A protein surface that mixes arginines with aromatic and aliphatic side chains poses a double problem: a binder must compensate for the water it strips from charged groups while also fitting the nonpolar patches between them. The largely helical site considered here, on the ribosomal subunit interface protein from Actinomycetes, is such a surface.

Target sequence: MDYIQVSLAEAIPEQARDYASARIGSLDRYAPERIDFAWVNLTSDKAVIHAHARFDLKWVEVQAYAEANTVTEVIDLLRERMRRQLVSMHN

The starting binder, an antibody Fv: VH: QVQLVQSGAEVKKPGASVKVSCKAFGYTFTDSVIHWVRQAPGQGLEWVGWINALFGKTNYAQKFQGRVTMTRDTSISTAYMELSRLRSDDTAVYYCAREPFGEPRLDIWGQGTMVTVSS VL: DIQMTQSPSSVSASVGDRVTIACRASESVWKLLNWYQQRPGKAPQLLIYAASNLQSGVPSRFSGSGSGTDFTLTINSLQPEDFATYYCQQSFGDPWTFGGGTKLEIK

Predicted complex (target, then binder):
Amino acid sequence: MDYIQVSLAEAIPEQARDYASARIGSLDRYAPERIDFAWVNLTSDKAVIHAHARFDLKWVEVQAYAEANTVTEVIDLLRERMRRQLVSMHN
Amino acid sequence: QVQLVQSGAEVKKPGASVKVSCKAFGYTFTDSVIHWVRQAPGQGLEWVGWINALFGKTNYAQKFQGRVTMTRDTSISTAYMELSRLRSDDTAVYYCAREPFGEPRLDIWGQGTMVTVSS
Amino acid sequence: DIQMTQSPSSVSASVGDRVTIACRASESVWKLLNWYQQRPGKAPQLLIYAASNLQSGVPSRFSGSGSGTDFTLTINSLQPEDFATYYCQQSFGDPWTFGGGTKLEIK
């Protein structure tokens, strides 16, 4: 996966970009085929961080959502939800 | 009991190929990525690559690109690593190790396969 | 590639001693750092994952700490079976990379 776009709302620490890029990008190992494009968006509402991701594969789009109180928690939860969807594609 | 069992030691001449097997026991083989790591005598650990046991997708270290092929047979829960055009500096113990899906660590290792390349 | 540097490369210690081993990453790996023990003639075994979590079955005298670029493995009350080589390994960036190892010898 060569193309991952990370969008951070102003309140999200810029260090989150590197973590999101690496953690979500590593999902390539669980995909049945090449992921053409990945998009990750992080926003916050008070103490809650919201994360949304979309992967574009050749014929299908995979999306997930997560909420948590820290950047690392929300990205790791989002990663697990995306991973489960990718693995389920084997049928 | 969760374990990975590898094929026996191999002695090869330069220019030959070797294929090492790694059979999984005690867990669902297709819920894992199998990594291959080698260790030359008296040296540290060197990552060779991985294979996704579910889909068969692979990733190889640049150093081995073009010489290594990783495959698996899900019907017998076995991963394979084949290294071609062997040279003396490929002499090493080759390990397979399990990365459970979603857990970025190598929690179970095979016993290792010694591959000796000598003229 | 993320380079992992271990120090010291070897250490001699006595049974009962407290030993610390350092690992430094060339860039932040957050907490995605694992430790492995390799006894002579044996395969590596996972000791610690995610910087500080003990793998099941690992004695409580082992502990890990750190985040970002600097990590430490600590062995309290060294036992004869702890004579081994220890490797750190980052699992944040591809390719996964190992430290050069620290050989622990019993005096």
């Amino acid at each position: 996966m060569d193309y991952i776009q990370v969008s951070l709302a102003e309140a999200i620490p810029e260090q989150a970009r590197d973590y999101a890029s690496a953690r979500i990008g590593s999902l390539d190992r669980y995909a049945p085929e090449r992921i053409d494009f990945a998009w990750v968006n992080l926003t916050s509402d008070k103490a809650v961080i919201h994360a949304h991701a979309r992967f574009d594969l050749k014929w299908v789009e995979v999306q997930a959502y997560a909420e948590a109180n820290t950047v690392t928690e929300v990205i790791d939860l989002l990663r697990e939800r995306m991973r489960r969807q990718l693995v389920s594609m084997h049928n | 009991q969760v374990q990975l069992v590898q094929s026996g030691a191999e002695v090869k001449k330069p220019g030959a190929s070797v294929k090492v097997s790694c059979k999984a026991f005690g867990y669902t083989f297709t819920d894992s990525v199998i990594h291959w790591v080698r260790q030359a005598p008296g040296q540290g650990l060197e990552w060779v690559g991985w294979i996704n046991a579910l889909f068969g997708k692979t990733n190889y270290a640049q150093k081995f690109q073009g010489r290594v092929t990783m495959t698996r047979d899900t019907s017998i829960s076995t991963a394979y690593m084949e290294l071609s055009r062997l040279r003396s500096d490929d002499t090493a113990v080759y390990y397979c190790a399990r990365e459970p899906f979603g857990e970025p660590r190598l929690d179970i290792w095979g016993q290792g396969t010694m591959v000796t390349v000598s003229s | 590639d993320i380079q992992m540097t271990q120090s010291p490369s070897s250490v001699s210690a006595s049974v009962g001693d407290r030993v610390t081993i350092a690992c430094r990453a060339s860039e932040s790996v957050w907490k995605l750092l694992n430790w492995y023990q390799q006894r002579p003639g044996k395969a590596p075994q996972l000791l610690i994952y995610a910087a500080s979590n003990l793998q099941s079955g690992v004695p409580s005298r082992f502990s890990g700490s750190g985040s970002g670029t600097d990590f430490t493995l600590t062995i309290n009350s060294l036992q004869p079976e702890d004579f081994a080589t220890y490797y750190c390994q980052q699992s944040f960036g591809d390719p996964w990379t190992f430290g050069g190892g620290t050989k622990l010898e019993i005096k």

All structures and outcomes below come from computational prediction and assessment of the interface, not from measurement. Binder residues carry H: or L: for the heavy or light chain, target residues have no prefix, and numbering is sequential along each chain.

## Round 1: H:F55L

Predicted affinity following H:F55L falls sharply relative to the starting design. In CDR-H2, H:Phe55 rests against Tyr30, Ala31, Pro32, Val87 and His90. The leucine variant cannot be placed reliably, so we can only infer that this patch needs a broad, flat ring.

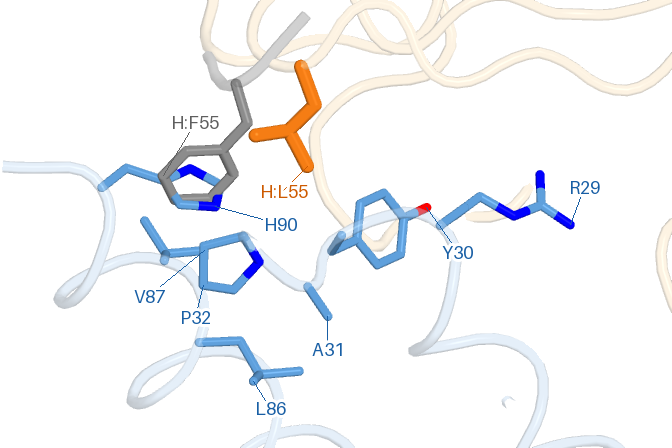
H:F55L near Tyr30, Pro32, Val87 and His90, with the old side chain gray, the new one orange and target residues blue. Only one of the repeated predictions is pictured each time, with dashes for its possible hydrogen bonds; only those that persist from model to model count as bonds in the text.

## Round 2: H:F101I

H:F101I has essentially no effect on predicted binding. In CDR-H3, H:Phe101 touches Tyr30, Arg83 and Val87. Isoleucine keeps the first two contacts, suggesting that reaching Val87 from here matters little. Phenylalanine stays.

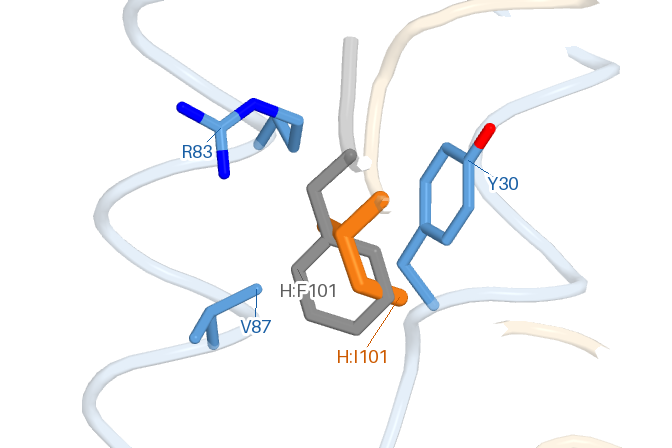
H:F101I beside Tyr30, Arg83 and Val87.

## Round 3: H:N52Y + H:P104N

Following H:N52Y + H:P104N, the modelled complex shows impaired binding. H:Asn52 in CDR-H2 hydrogen-bonds to the Arg29 backbone, while H:Pro104 in CDR-H3 only grazes Arg23. A bulky tyrosine might forfeit that bond, but the new geometry is uncertain and neither substitution can be blamed alone.

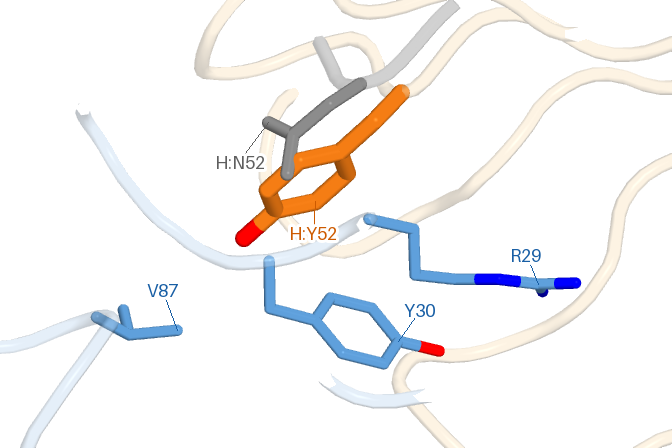
H:N52Y near Arg29, Tyr30 and Val87.

## Round 4: L:W96Y

In simulations, the L:W96Y variant binds about as favorably as the best design so far. L:Trp96 in CDR-L3 lies against Arg29, whereas tyrosine hydrogen-bonds to it. The exchange appears even, and tryptophan is retained.

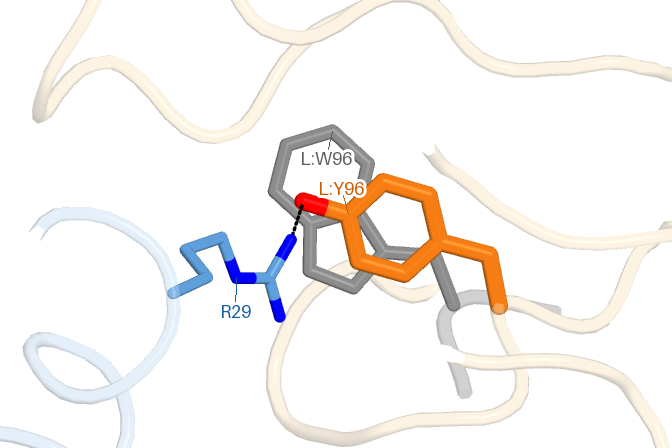
L:W96Y next to Arg29.

## Round 5: L:W30F

Computed affinity decreases following L:W30F. In CDR-L1, L:Trp30 spans Gln15, Tyr19 and Thr72. A smaller ring may cover this surface less well, though the variant gives no dependable structure to check.

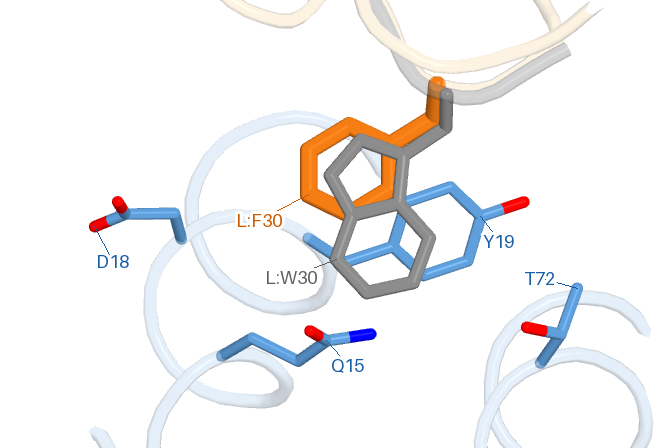
L:W30F among Gln15, Asp18, Tyr19 and Thr72.

## Round 6: L:D94E

L:D94E improves predicted binding and is carried forward. Both aspartate and glutamate at this CDR-L3 position form a salt bridge with Arg29, so the contacts alone do not explain the gain. Glutamate's extra methylene may let the charges meet with less strain.

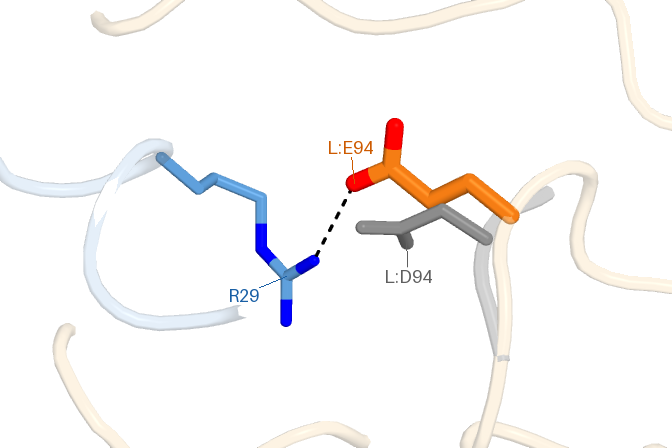
L:D94E next to Arg29.

## Round 7: H:P104D

Following H:P104D, the modelled complex shows greatly improved binding, and the substitution is kept. Proline merely brushes Arg23 and Arg29, whereas aspartate forms salt bridges with Arg23, Arg29 and Arg79. The likely lesson is that a carboxylate is especially valuable where several positive charges converge.

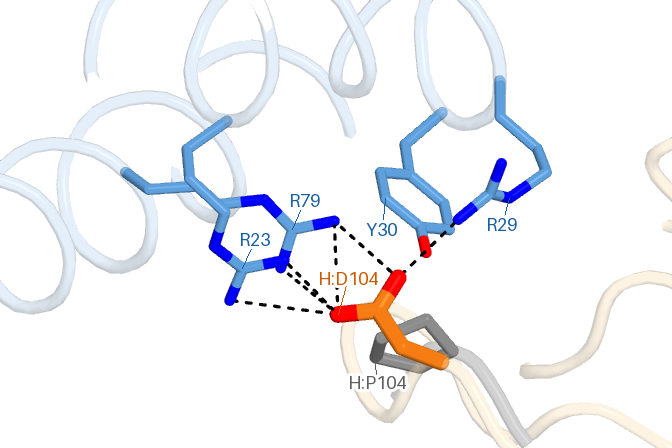
H:P104D among Arg23, Arg29, Tyr30 and Arg79.

## Round 8: H:G102V

In simulations, the H:G102V variant binds far less favorably than the best design so far. The backbone of H:Gly102 in CDR-H3 hydrogen-bonds to Tyr30 and Arg79. Valine makes no lasting contact, and H:Glu99 also stops packing against Tyr30. Glycine probably permits a close approach or loop shape that a branched side chain prevents.

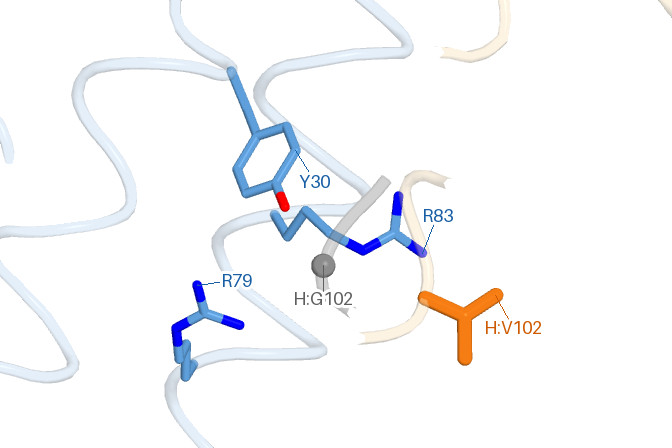
H:G102V near Tyr30, Arg79 and Arg83.

## Round 9: H:F55Y + H:E99W

Predicted affinity drops steeply following H:F55Y + H:E99W. H:Tyr55 preserves most of the phenylalanine's packing and adds hydrogen bonds to the backbone of Leu86, Val87 and His90. In CDR-H3, however, H:Trp99 only skims Arg29 and Tyr30, giving up glutamate's salt bridge to the former and hydrogen bond to the latter. H:Val33 and H:Gly102 also lose contacts with Tyr30, as does H:Phe101 with Arg83. Replacing the acid is the more plausible cause, but the pair does not isolate it.

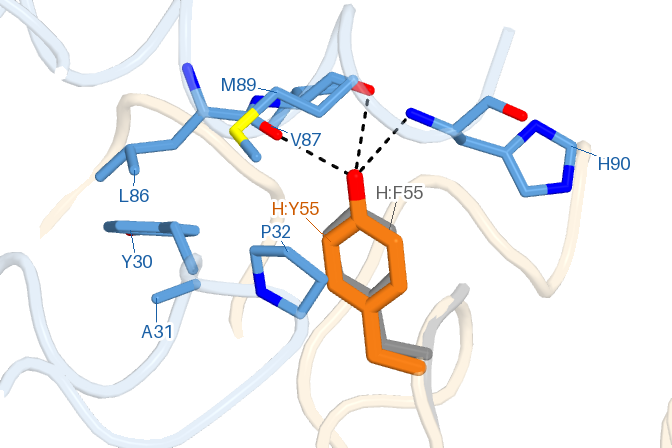
H:F55Y near Tyr30, Pro32, Leu86, Val87 and His90.

## Round 10: H:F101H + H:G102D

H:F101H + H:G102D greatly weakens predicted binding. Histidine retains Tyr30 and Arg83, as the tolerated isoleucine does. H:Asp102 leans on Arg83 but lacks glycine's backbone hydrogen bonds, and the bond from H:Glu99 to Tyr30 disappears too. Round 8 makes glycine's loss the suspect, although histidine may contribute. Adding an acid near arginines is evidently not enough.

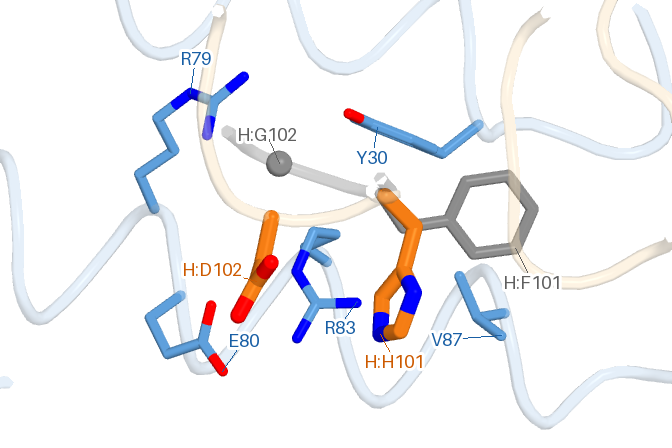
H:F101H + H:G102D beside Tyr30, Arg79, Arg83 and Val87.

## Round 11: H:E103T + L:G93L

Following H:E103T + L:G93L, the modelled complex shows improved binding, and both are carried forward. In CDR-L3, L:Leu93 settles against Ala22, where glycine has no stable contact. Position H:103 in CDR-H3 scarcely reaches Tyr30 with either residue, while H:Lys57 in CDR-H2 gains packing against Glu33. The added nonpolar contact is a reasonable explanation, but each substitution's share is unknown.

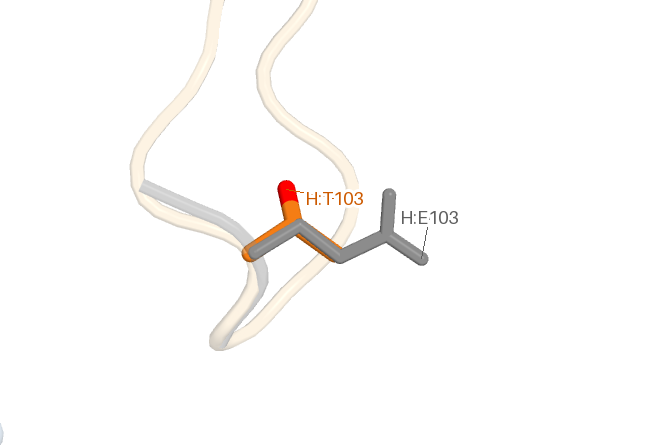
H:E103T, with no target residue close enough to be drawn.

## Round 12: H:W50F + H:D104F

In simulations, the H:W50F + H:D104F variant binds much less favorably than the best design so far. The pair shrinks the CDR-H2 ring that lies against Arg29 and removes the carboxylate bridging Arg23, Arg29 and Arg79. Lost charge pairing could account for this, but no reliable arrangement emerges and the two effects are confounded.

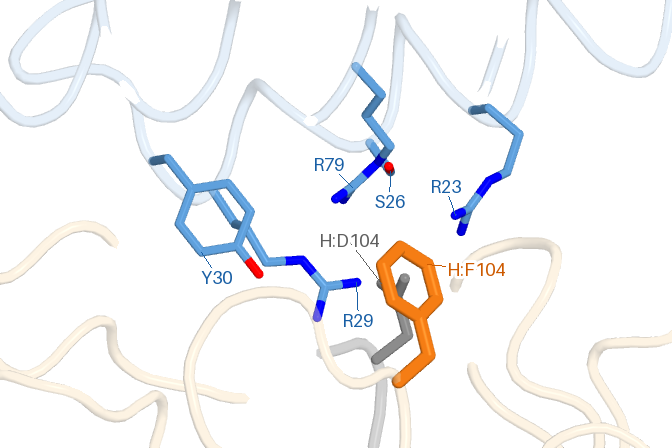
H:D104F among Arg23, Ser26, Arg29, Tyr30 and Arg79.

## Round 13: H:D104P

Computed affinity falls sharply following H:D104P. Proline touches Arg23 but cannot replace the salt bridges, and H:Val33 and H:Glu99 lose their packing against Arg29. This reversal of round 7 supports the inference that the arginine cluster needs a countercharge.

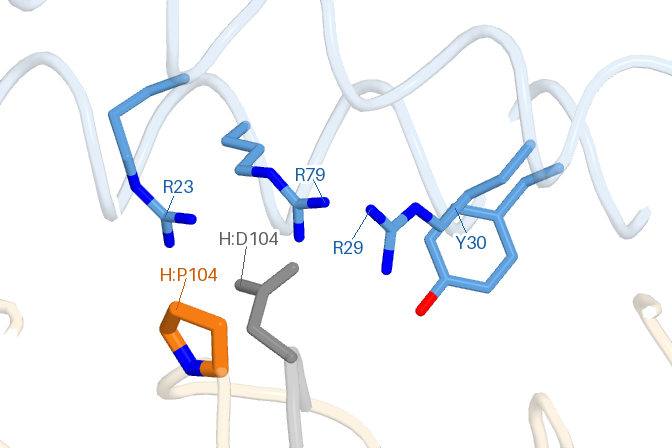
H:D104P among Arg23, Arg29, Tyr30 and Arg79.

## Round 14: H:F55R

H:F55R severely weakens predicted binding. Of the patch that phenylalanine covers, arginine keeps only Pro32, touching it and hydrogen-bonding to its backbone. Nearby, H:Lys57 loses contacts with Asp28 and Glu33. As with leucine, a nonaromatic side chain seems a poor replacement for the ring.

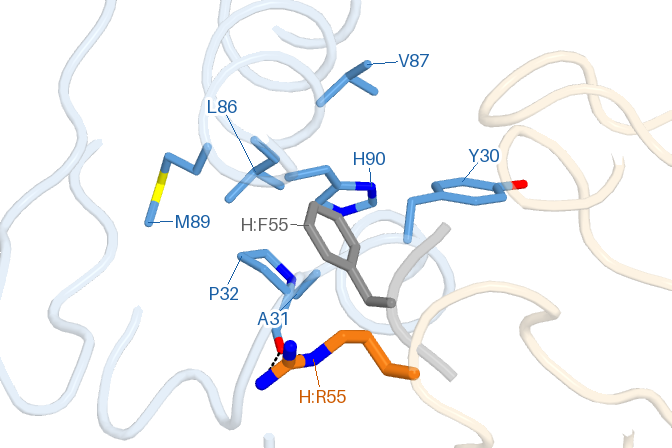
H:F55R near Tyr30, Ala31, Pro32, Val87 and His90.

## Round 15: H:V33Q

Following H:V33Q, the modelled complex shows impaired binding. H:Val33 in CDR-H1 nestles against Arg29 and Tyr30, which glutamine hardly contacts. H:Glu99 also loses its packing with Arg29, and H:Lys57 its hold on Glu33. A compact nonpolar group apparently fits better than a longer polar one.

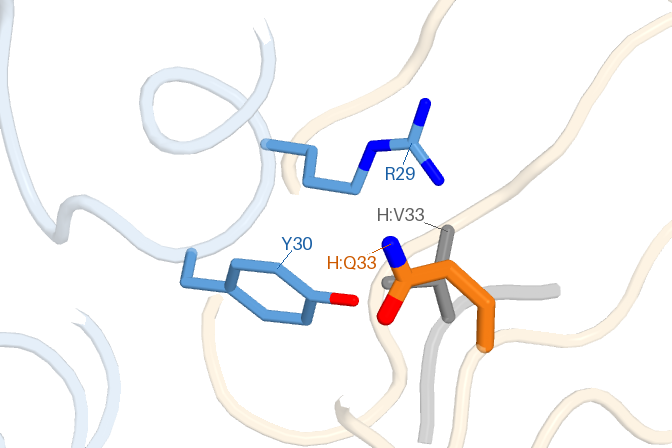
H:V33Q beside Arg29 and Tyr30.

## Round 16: H:W50Y

In simulations, the H:W50Y variant binds about as favorably as the best design so far, and tryptophan stays. Either ring lies against Arg29, and losing the hydrogen bond from H:Lys57 to the Glu33 backbone has no evident cost. This tolerance suggests that round 12 mainly reflects the missing aspartate.

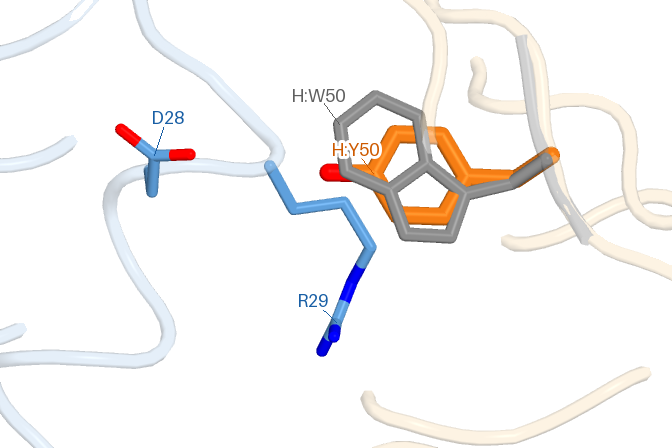
H:W50Y beside Asp28 and Arg29.

## The resulting design

The best design overall, from round 11, carries H:E103T + H:P104D + L:G93L + L:D94E. It is predicted to bind far better than the start, with a confidently modelled interface.

Final sequence: VH: QVQLVQSGAEVKKPGASVKVSCKAFGYTFTDSVIHWVRQAPGQGLEWVGWINALFGKTNYAQKFQGRVTMTRDTSISTAYMELSRLRSDDTAVYYCAREPFGTDRLDIWGQGTMVTVSS VL: DIQMTQSPSSVSASVGDRVTIACRASESVWKLLNWYQQRPGKAPQLLIYAASNLQSGVPSRFSGSGSGTDFTLTINSLQPEDFATYYCQQSFLEPWTFGGGTKLEIK

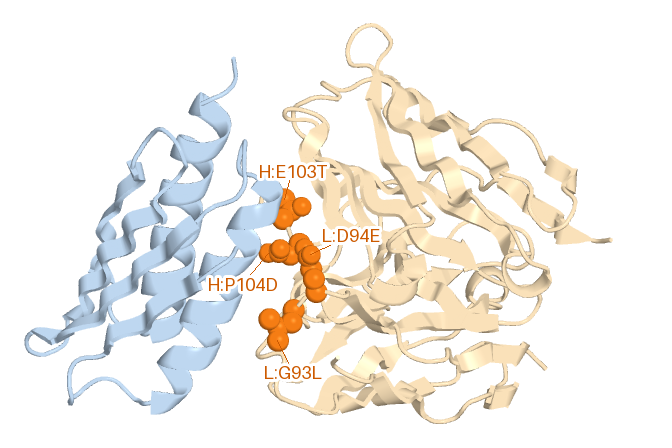
The final complex, with the target pale blue, the binder pale orange and side chains that differ from the start as orange spheres.

Above all, the predictions favor well-placed acids facing the target's arginines: aspartate at H:104 among Arg23, Arg29 and Arg79, and glutamate at L:94 and probably H:99 against Arg29. Around these they favor phenylalanine at H:55, tryptophan at L:30, compact valine at H:33 and glycine at H:102, whose backbone meets Tyr30 and Arg79. Leucine at L:93 and threonine at H:103 are supported as a pair.

There is latitude for tyrosine at H:50 or L:96, and for isoleucine at H:101. The models disfavor removing the central acids, giving H:102 a side chain, and trading the close-fitting groups at H:33, H:55 and L:30 for ones that cover less of the target.